Side-chain replacements in a minibinder against an IS200-like transposase

The target is the transposase IS200 like protein from the FCB group.

Target sequence: MPASFCHIAVHIIFSTKNRKTWLKKPLAEEMYAYLYGIIINLKGIPISIGGIEDHIHILCLAPKELSMVDFMVKLKANSSKWFREKTKLDFHWQDGYAAFSVSKSNIDDVKDYIEHQADHHHNITVEEEFNALLKKHWDPNKLREKQSV

Starting minibinder: GDLPEIYMGFSDNMNPLMIMLYALGFLMLAGEGVSTKEIVRALNLTEKQFKKFLKMLREEAKTSKFFKRMLKIIENYDPNDVEKARREIEELAQ

Predicted complex (target, then binder):
Amino acid sequence: MPASFCHIAVHIIFSTKNRKTWLKKPLAEEMYAYLYGIIINLKGIPISIGGIEDHIHILCLAPKELSMVDFMVKLKANSSKWFREKTKLDFHWQDGYAAFSVSKSNIDDVKDYIEHQADHHHNITVEEEFNALLKKHWDPNKLREKQSV
Amino acid sequence: GDLPEIYMGFSDNMNPLMIMLYALGFLMLAGEGVSTKEIVRALNLTEKQFKKFLKMLREEAKTSKFFKRMLKIIENYDPNDVEKARREIEELAQ
Repeated sequence: MPASFCHIAVHIIFSTKNRKTWLKKPLAEEMYAYLYGIIINLKGIPISIGGIEDHIHILCLAPKELSMVDFMVKLKANSSKWFREKTKLDFHWQDGYAAFSVSKSNIDDVKDYIEHQADHHHNITVEEEFNALLKKHWDPNKLREKQSV
Repeated sequence: GDLPEIYMGFSDNMNPLMIMLYALGFLMLAGEGVSTKEIVRALNLTEKQFKKFLKMLREEAKTSKFFKRMLKIIENYDPNDVEKARREIEELAQ
């Protein structure tokens, strides 16, 4: 039996190079399925994968045997290679990514946010995306409302 | 609450979404009263990379009032006045 227990939920965001709109249906759903398979092969646990035409949101339990750097390199490299081979298009991910820790109490909210990306955020501004991410990952009003009986 | 743990993969040439995600990470930690040095390290940035991030944010701020407001909050951040930072972030998010 392993000597360690590791439960690290992360919300990962990365975009296509220059936000080019490669990820249209049905290719987007095929990419999500391929990413799902990569995460499992790397011994992570995928919870939700979604996005819109120019970026991906992933909620997962991170693999315990890989650094975040190694995980992201393998995830992005394998999926971009698959997309290029499948489509014969010059697909690339944008260099960079963001990963935010997700508390157990926030998992359902982040899952819901990811699942509704395509349905609710068809044409959102940078400001709207900032507000949504801030709400999902941080709530400054909790610090003002320190009420307990 | 628990402080968010933020992990970023820096690029010298970020698109506006990536710039916004870095700014988001900074502002979330600023709202918790973390010092600028600690925020920069938590974003996995060297001091040199943080200066490059600010330069990229300044370029976006030339044509975007939203990025201009983010830049002002980041540049003027004082960890000794967390309530000011929280108010400014909340106003930006509206």

All structures and effects on binding described here are computed predictions that no experiment has tested.

The first trial makes the binder replacements L27E, F66M and R87Q. L27 rests on target F130, F66 lies against target V126, E127 and F130, and R87 has no lasting partner. The modelled interface deteriorates sharply, and the starting design remains the reference. No reliable binding geometry emerges. A carboxylate against the F130 ring is a plausible cause, though the other replacements may contribute.

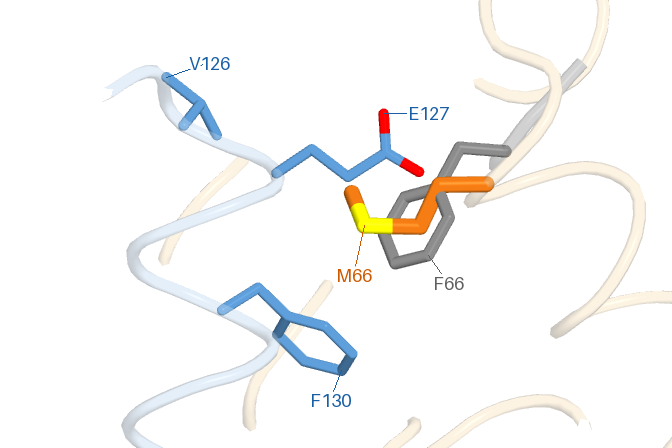
F66M near target V126, E127 and F130, with the old side chain gray, the new one orange and target residues blue. In every panel, a dashed line is a polar contact in that particular model; some don't hold up in repeat predictions, and the text doesn't count them.

M56L alters a residue in the binder's third helix that makes no regular contact with the target. The modelled interface deteriorates severely, with no dependable placement of the binder, and methionine stays. Contacts do not explain this; the branched leucine may disturb the binder's own packing.

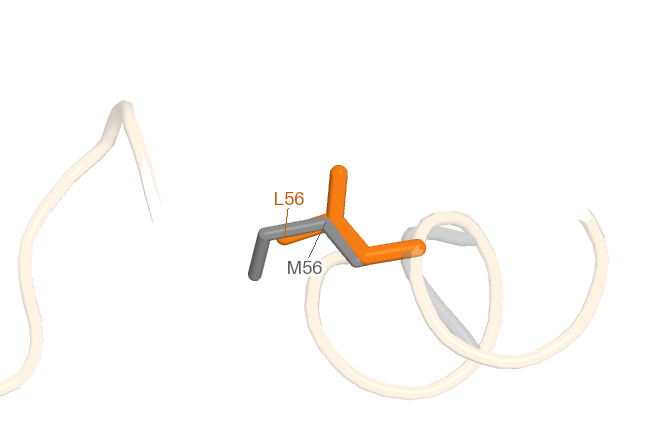
M56L, overlaid on the reference pose, with no target residue close enough to draw.

The next trial pairs V34A, in a binder loop, with K55D, in the third helix. Neither original residue engages the target. The modelled interface improves, and this variant becomes the reference. The new residues also stay clear of the target, but binder E83 gains a salt bridge to target R144, and binder E32 trades its hydrogen bond with target W138 for contact with L143. The benefit is presumably indirect and cannot be assigned to either replacement.

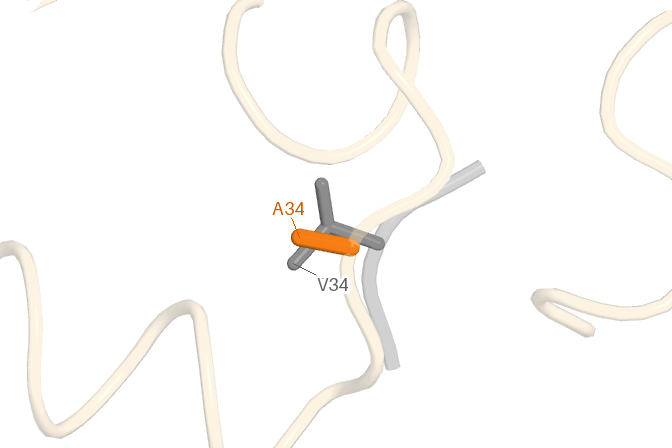
V34A, with no target residue within drawing range.

L24F and L27M both fall in the binder's first helix, where L24 sits among target F100, F130, L133 and L134, and L27 touches F130. The modelled interface is essentially unchanged, so both leucines stay. F24 keeps its neighbours and adds target H137, and M27 still meets F130, while the binder loses the E83 salt bridge and the contact of I89 with target L134. This nonpolar patch appears to accept larger side chains without necessarily rewarding them.

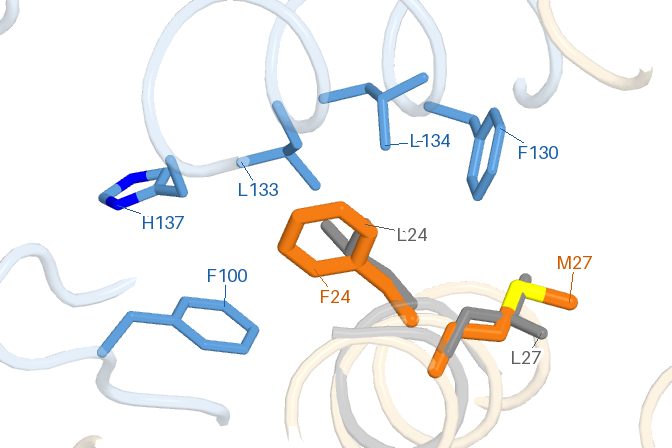
L24F and L27M beside target F100, F130, L133, L134 and H137.

E90I replaces a glutamate in the binder's fifth helix that lies against target W138 and P140. Here the modelled interface improves, and I90 enters the reference. Isoleucine touches the same two residues, and the gain comes even though binder E83 loses its salt bridge to target R144. A hydrocarbon side chain probably suits the tryptophan and proline rings better than a carboxylate, which is costly to withdraw from water.

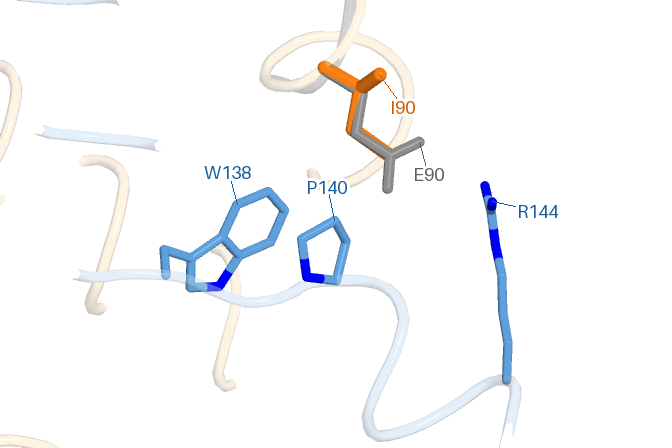
E90I with target W138, P140 and R144.

E60Q removes a charge from the binder's third helix, at a position without a steady target partner. The modelled interface holds level, and the reference is retained. Glutamine finds no partner either, suggesting that this charge matters little to recognition.

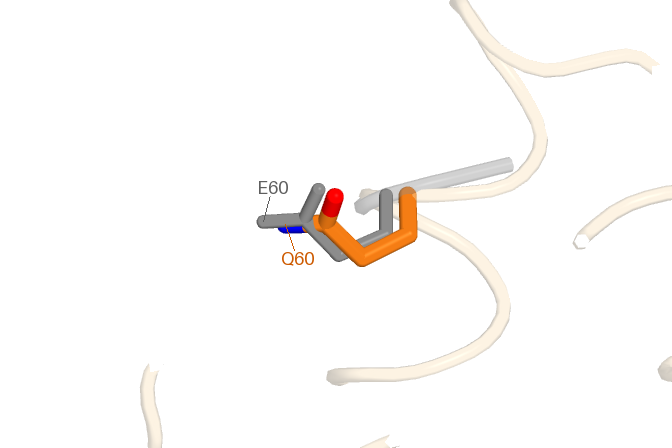
E60Q, with no target residue near enough to show.

G31L adds a side chain where the binder's first helix only grazes target W138. The modelled interface shows no clear change, and glycine stays. Leucine does reach W138, but binder M28 and I89 lose contact with that ring, and I89 also leaves target L134. The new contact seems merely to displace existing ones.

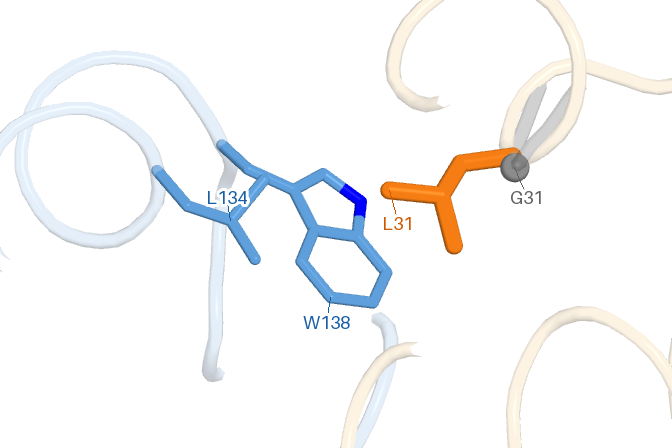
G31L next to target L134 and W138.

I6V and L27I are tried together. I6, on the binder's strand, leans on target F100, and L27 on target F130. The modelled interface deteriorates, and neither is kept. Both new residues retain their aromatic partners, so any penalty is subtler than a lost contact. Valine may cover F100 less fully, or the β-branched isoleucine may sit poorly in the helix.

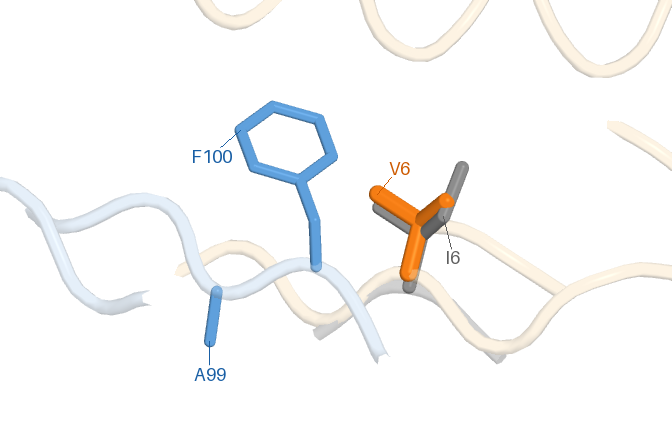
I6V beside target A99 and F100.

M8W changes a binder strand residue that contacts target A98 and F100. With this replacement the modelled interface deteriorates, and M8 is retained. Tryptophan still touches A98 but loses F100. Its rigid indole probably cannot enter the space that a slender, flexible methionine fills.

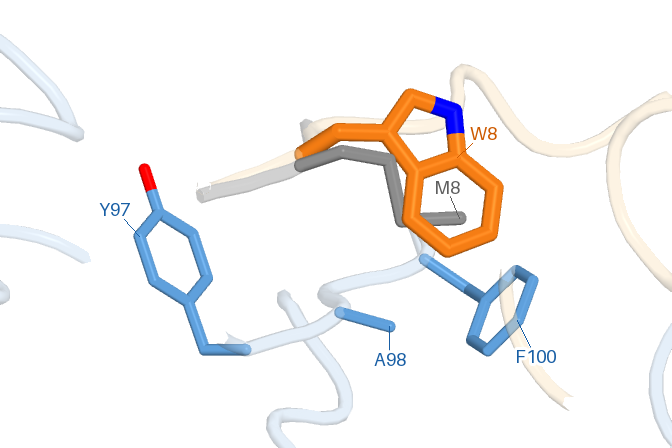
M8W with target Y97, A98 and F100.

The following trial combines G31P, at the fringe of target W138, with F67M, whose original ring rests on target V126. The modelled interface deteriorates, leaving the reference as it was. Proline makes contact with W138, whereas methionine only brushes V126. Either a proline-distorted helix or thinner cover over V126 could account for the result.

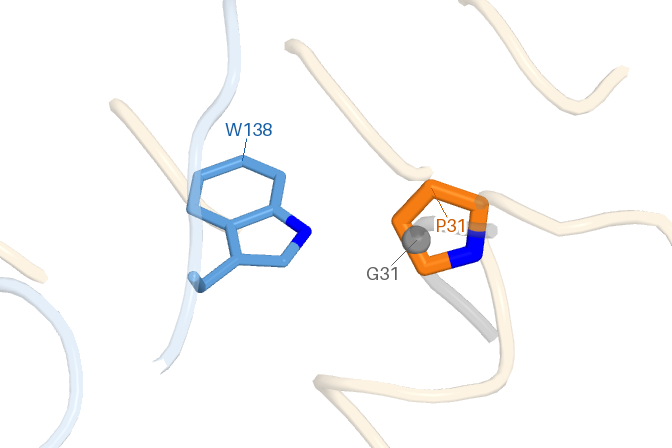
G31P beside target W138.

N15D accompanies F66L. The binder's loop residue N15 hydrogen-bonds to target S15 and touches R19, while F66 now contacts target E127 and F130. The modelled interface deteriorates, and the pair is dropped. All these contacts survive, and L66 even adds target V126, so they offer no explanation. Notably, aspartate forms no salt bridge with R19 that might repay the introduction of a charge.

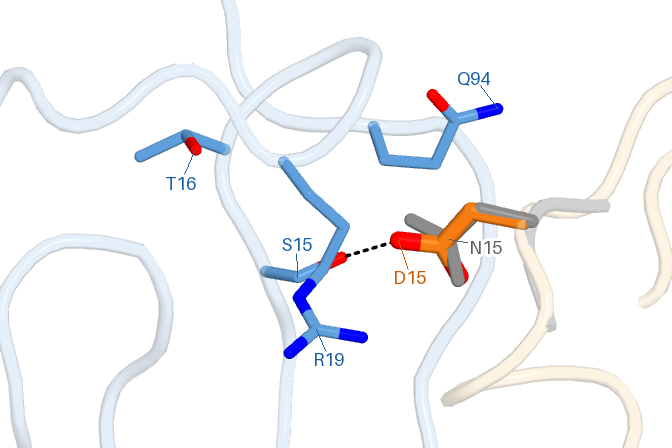
N15D among target S15, T16, R19 and Q94.

M28F, I89P and A93S make up the next trial. Binder M28 touches target F100, H137 and W138, I89 touches L134 and W138, and the backbone of A93 hydrogen-bonds to N131. A large deterioration of the modelled interface follows, and none is adopted. The binder has no trustworthy pose. Proline may break the fifth helix, or phenylalanine may crowd the target's rings; the trial cannot separate these effects.

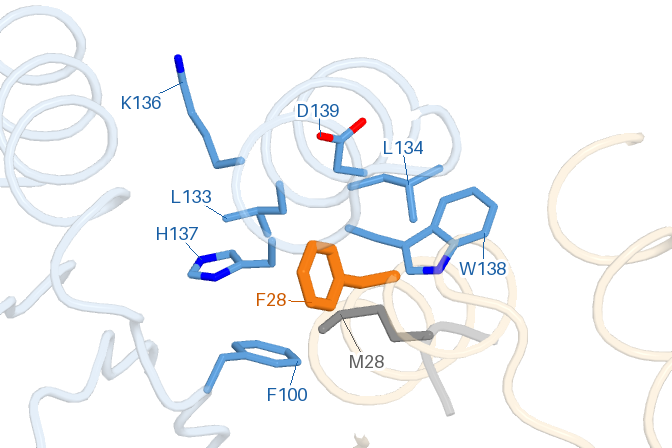
M28F, overlaid on the reference pose, near target F100, L133, L134, H137 and W138.

Y22H, L24M and V40I are introduced together. Binder Y22 skims target Y97, L24 contacts F100, F130, L133 and L134, and V40 has no regular partner. The modelled interface improves, and all three join the reference. H22 remains peripheral and I40 stays off the target, while M24 extends to target H137. Binder M18 exchanges target G96 for F14, and I89 loses L134. Methionine's flexibility may suit the patch, but F24 also reached H137 without a net gain, and no single replacement can be credited.

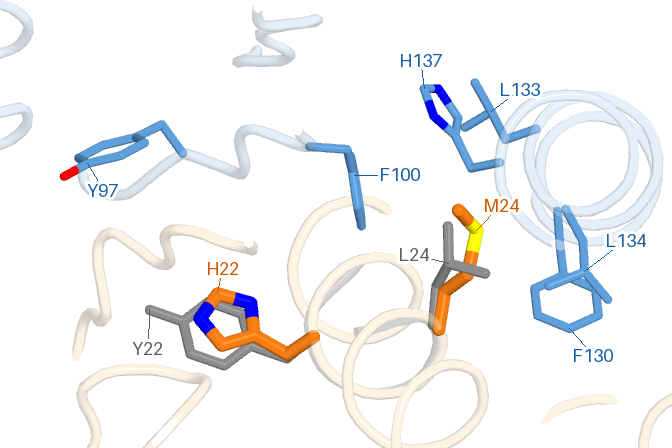
L24M and Y22H with target Y97, F100, F130, L133, L134 and H137.

G9F is paired with R69M. Binder G9 makes a backbone hydrogen bond with target Y97, and R69 forms a salt bridge with target E127. The modelled interface deteriorates, so the reference stands. F9 preserves the backbone bond and lies against target G96 and Y97, but M69 has no partner, and binder M24 loses H137. The missing salt bridge is a likely cost, although added bulk on the strand could also matter.

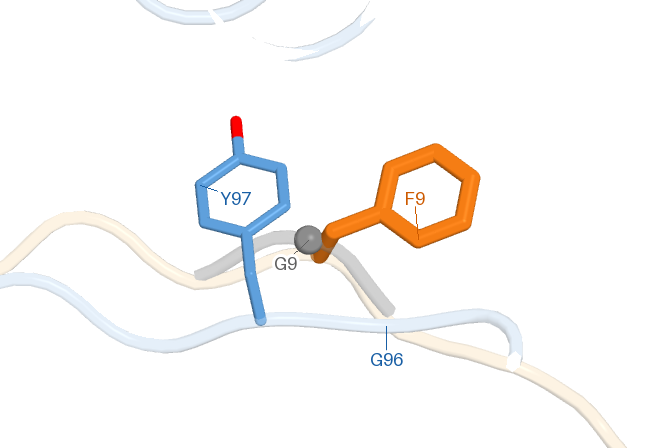
G9F beside target G96 and Y97.

I6F and Y7W enlarge adjacent residues of the binder's strand. I6 touches target F100, and Y7 touches M68 and A99 while pairing with the A99 backbone. The modelled interface is about the same, and the pair is not carried forward. These contacts persist, and W7 adds target V10 and S101. Among other shifts, binder M24 loses target H137 and E32 loses a hydrogen bond to W138 that the reference had regained. There seems to be room for the larger rings, but no net advantage.

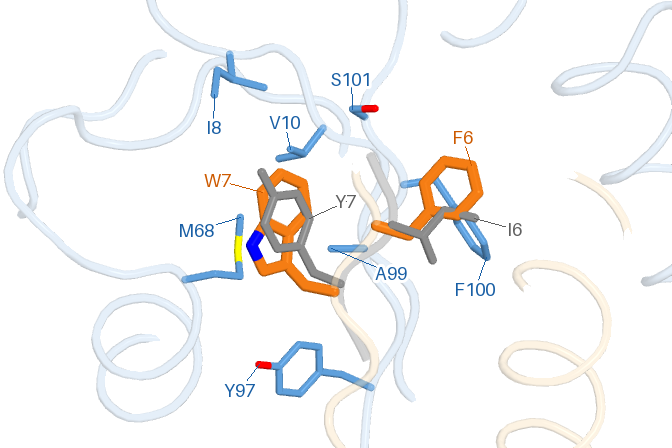
Y7W and I6F with target V10, M68, A99, F100 and S101.

Another trial combines L17K, G31D and R69Q. Binder L17 contacts target H55, G31 lies just within reach of W138, and R69 pairs with E127. The modelled interface deteriorates, and all three are set aside. K17 keeps H55 and gains a salt bridge to target E129, and D31 hydrogen-bonds to W138. However, Q69 loses E127, binder E32 loses its bond to W138, and M18 leaves target F14. The new polar contacts apparently do not repay these losses and the cost of desolvating two charges.

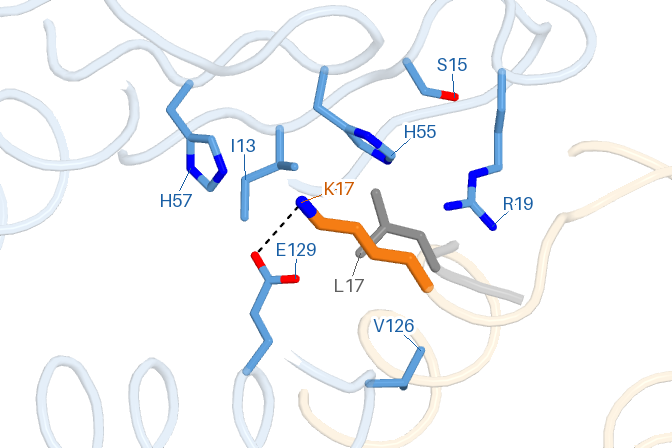
L17K near target I13, S15, R19, H55, V126 and E129.

M28R replaces the binder methionine lying among target F100, H137 and W138. The modelled interface deteriorates, and M28 remains. Arginine keeps only W138, from which binder E32 and I90 both disengage. A charged group probably fits this aromatic cluster poorly and unsettles its neighbours.

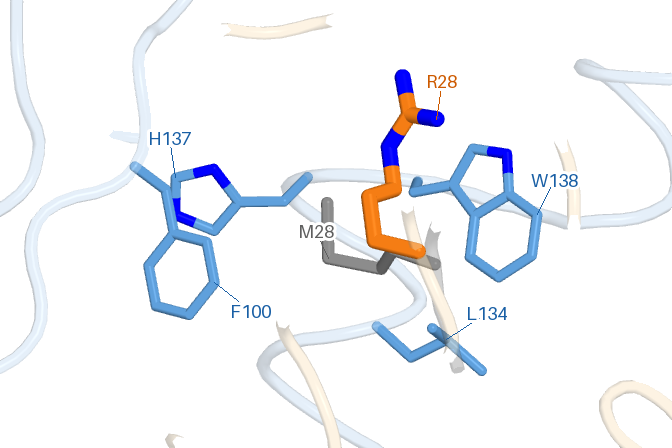
M28R with target F100, L134, H137 and W138.

E5Q is tried with R86I. Binder E5 has backbone-mediated hydrogen bonds with target S101, and R86 lies against target W138. The modelled interface deteriorates greatly, and neither is kept. The binder shifts, both new residues are left without steady partners, and binder M8, M18 and M24 lose target F100, Y97 and L134, respectively. Glutamine could in principle make the same backbone bonds, so their loss may follow from the shift, whose cause is unresolved.

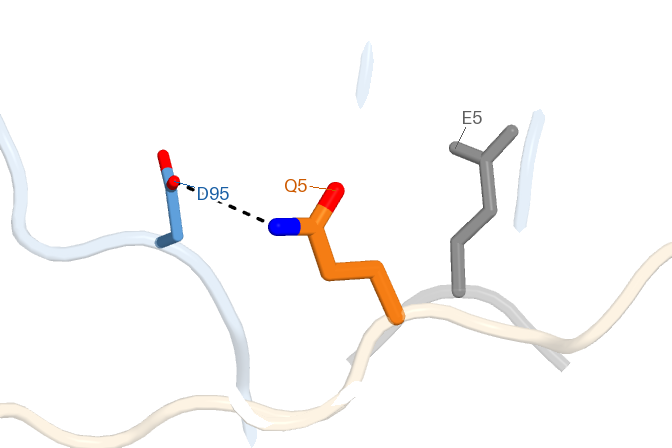
E5Q, with the reference binder overlaid on the new pose, near target D95.

The best design overall carries Y22H, L24M, V34A, V40I, K55D and E90I. Its modelled interface is confidently predicted and much improved over the start.

Final minibinder: GDLPEIYMGFSDNMNPLMIMLHAMGFLMLAGEGASTKEIIRALNLTEKQFKKFLDMLREEAKTSKFFKRMLKIIENYDPNDVEKARREIIELAQ

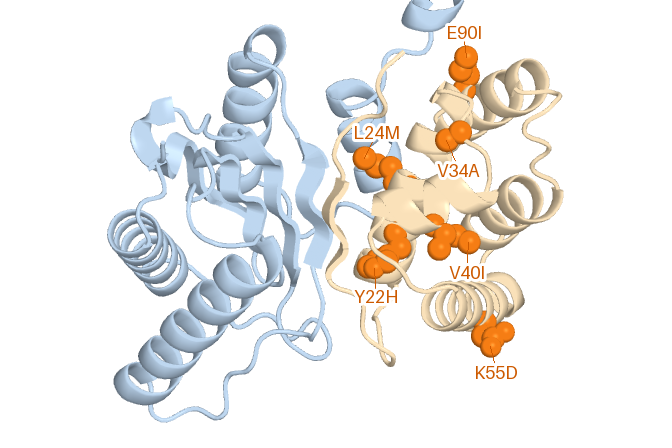
The final complex, with the target pale blue, the binder pale orange and side chains that differ from the start as orange spheres.

The predictions favor a binder that pairs its backbone, at positions 5, 7 and 9, with target S101, A99 and Y97, and covers the adjoining nonpolar surface. Target F100 is served by binder I6, L21 and the flexible methionines 8, 24 and 28. Target F130 is covered by M20, M24, L27, F66, M70 and L92, with F67 on nearby V126. Around target W138, the predictions favor isoleucine over glutamate at binder position 90, alongside M28, R86 and I89. The polar contacts retained include binder N15 with target S15, E32 with W138, and R69 with E127; both variants that gave up R69 fared worse, though each carried other replacements.

The predictions disfavor tryptophan at binder position 8, arginine at 28 and leucine at 56. Less certainly, because these came in combinations, they disfavor glutamate at 27 and proline within the contacting helices. Extra bulk or additional contacts bring no dependable predicted gain, and residues away from the target can still matter.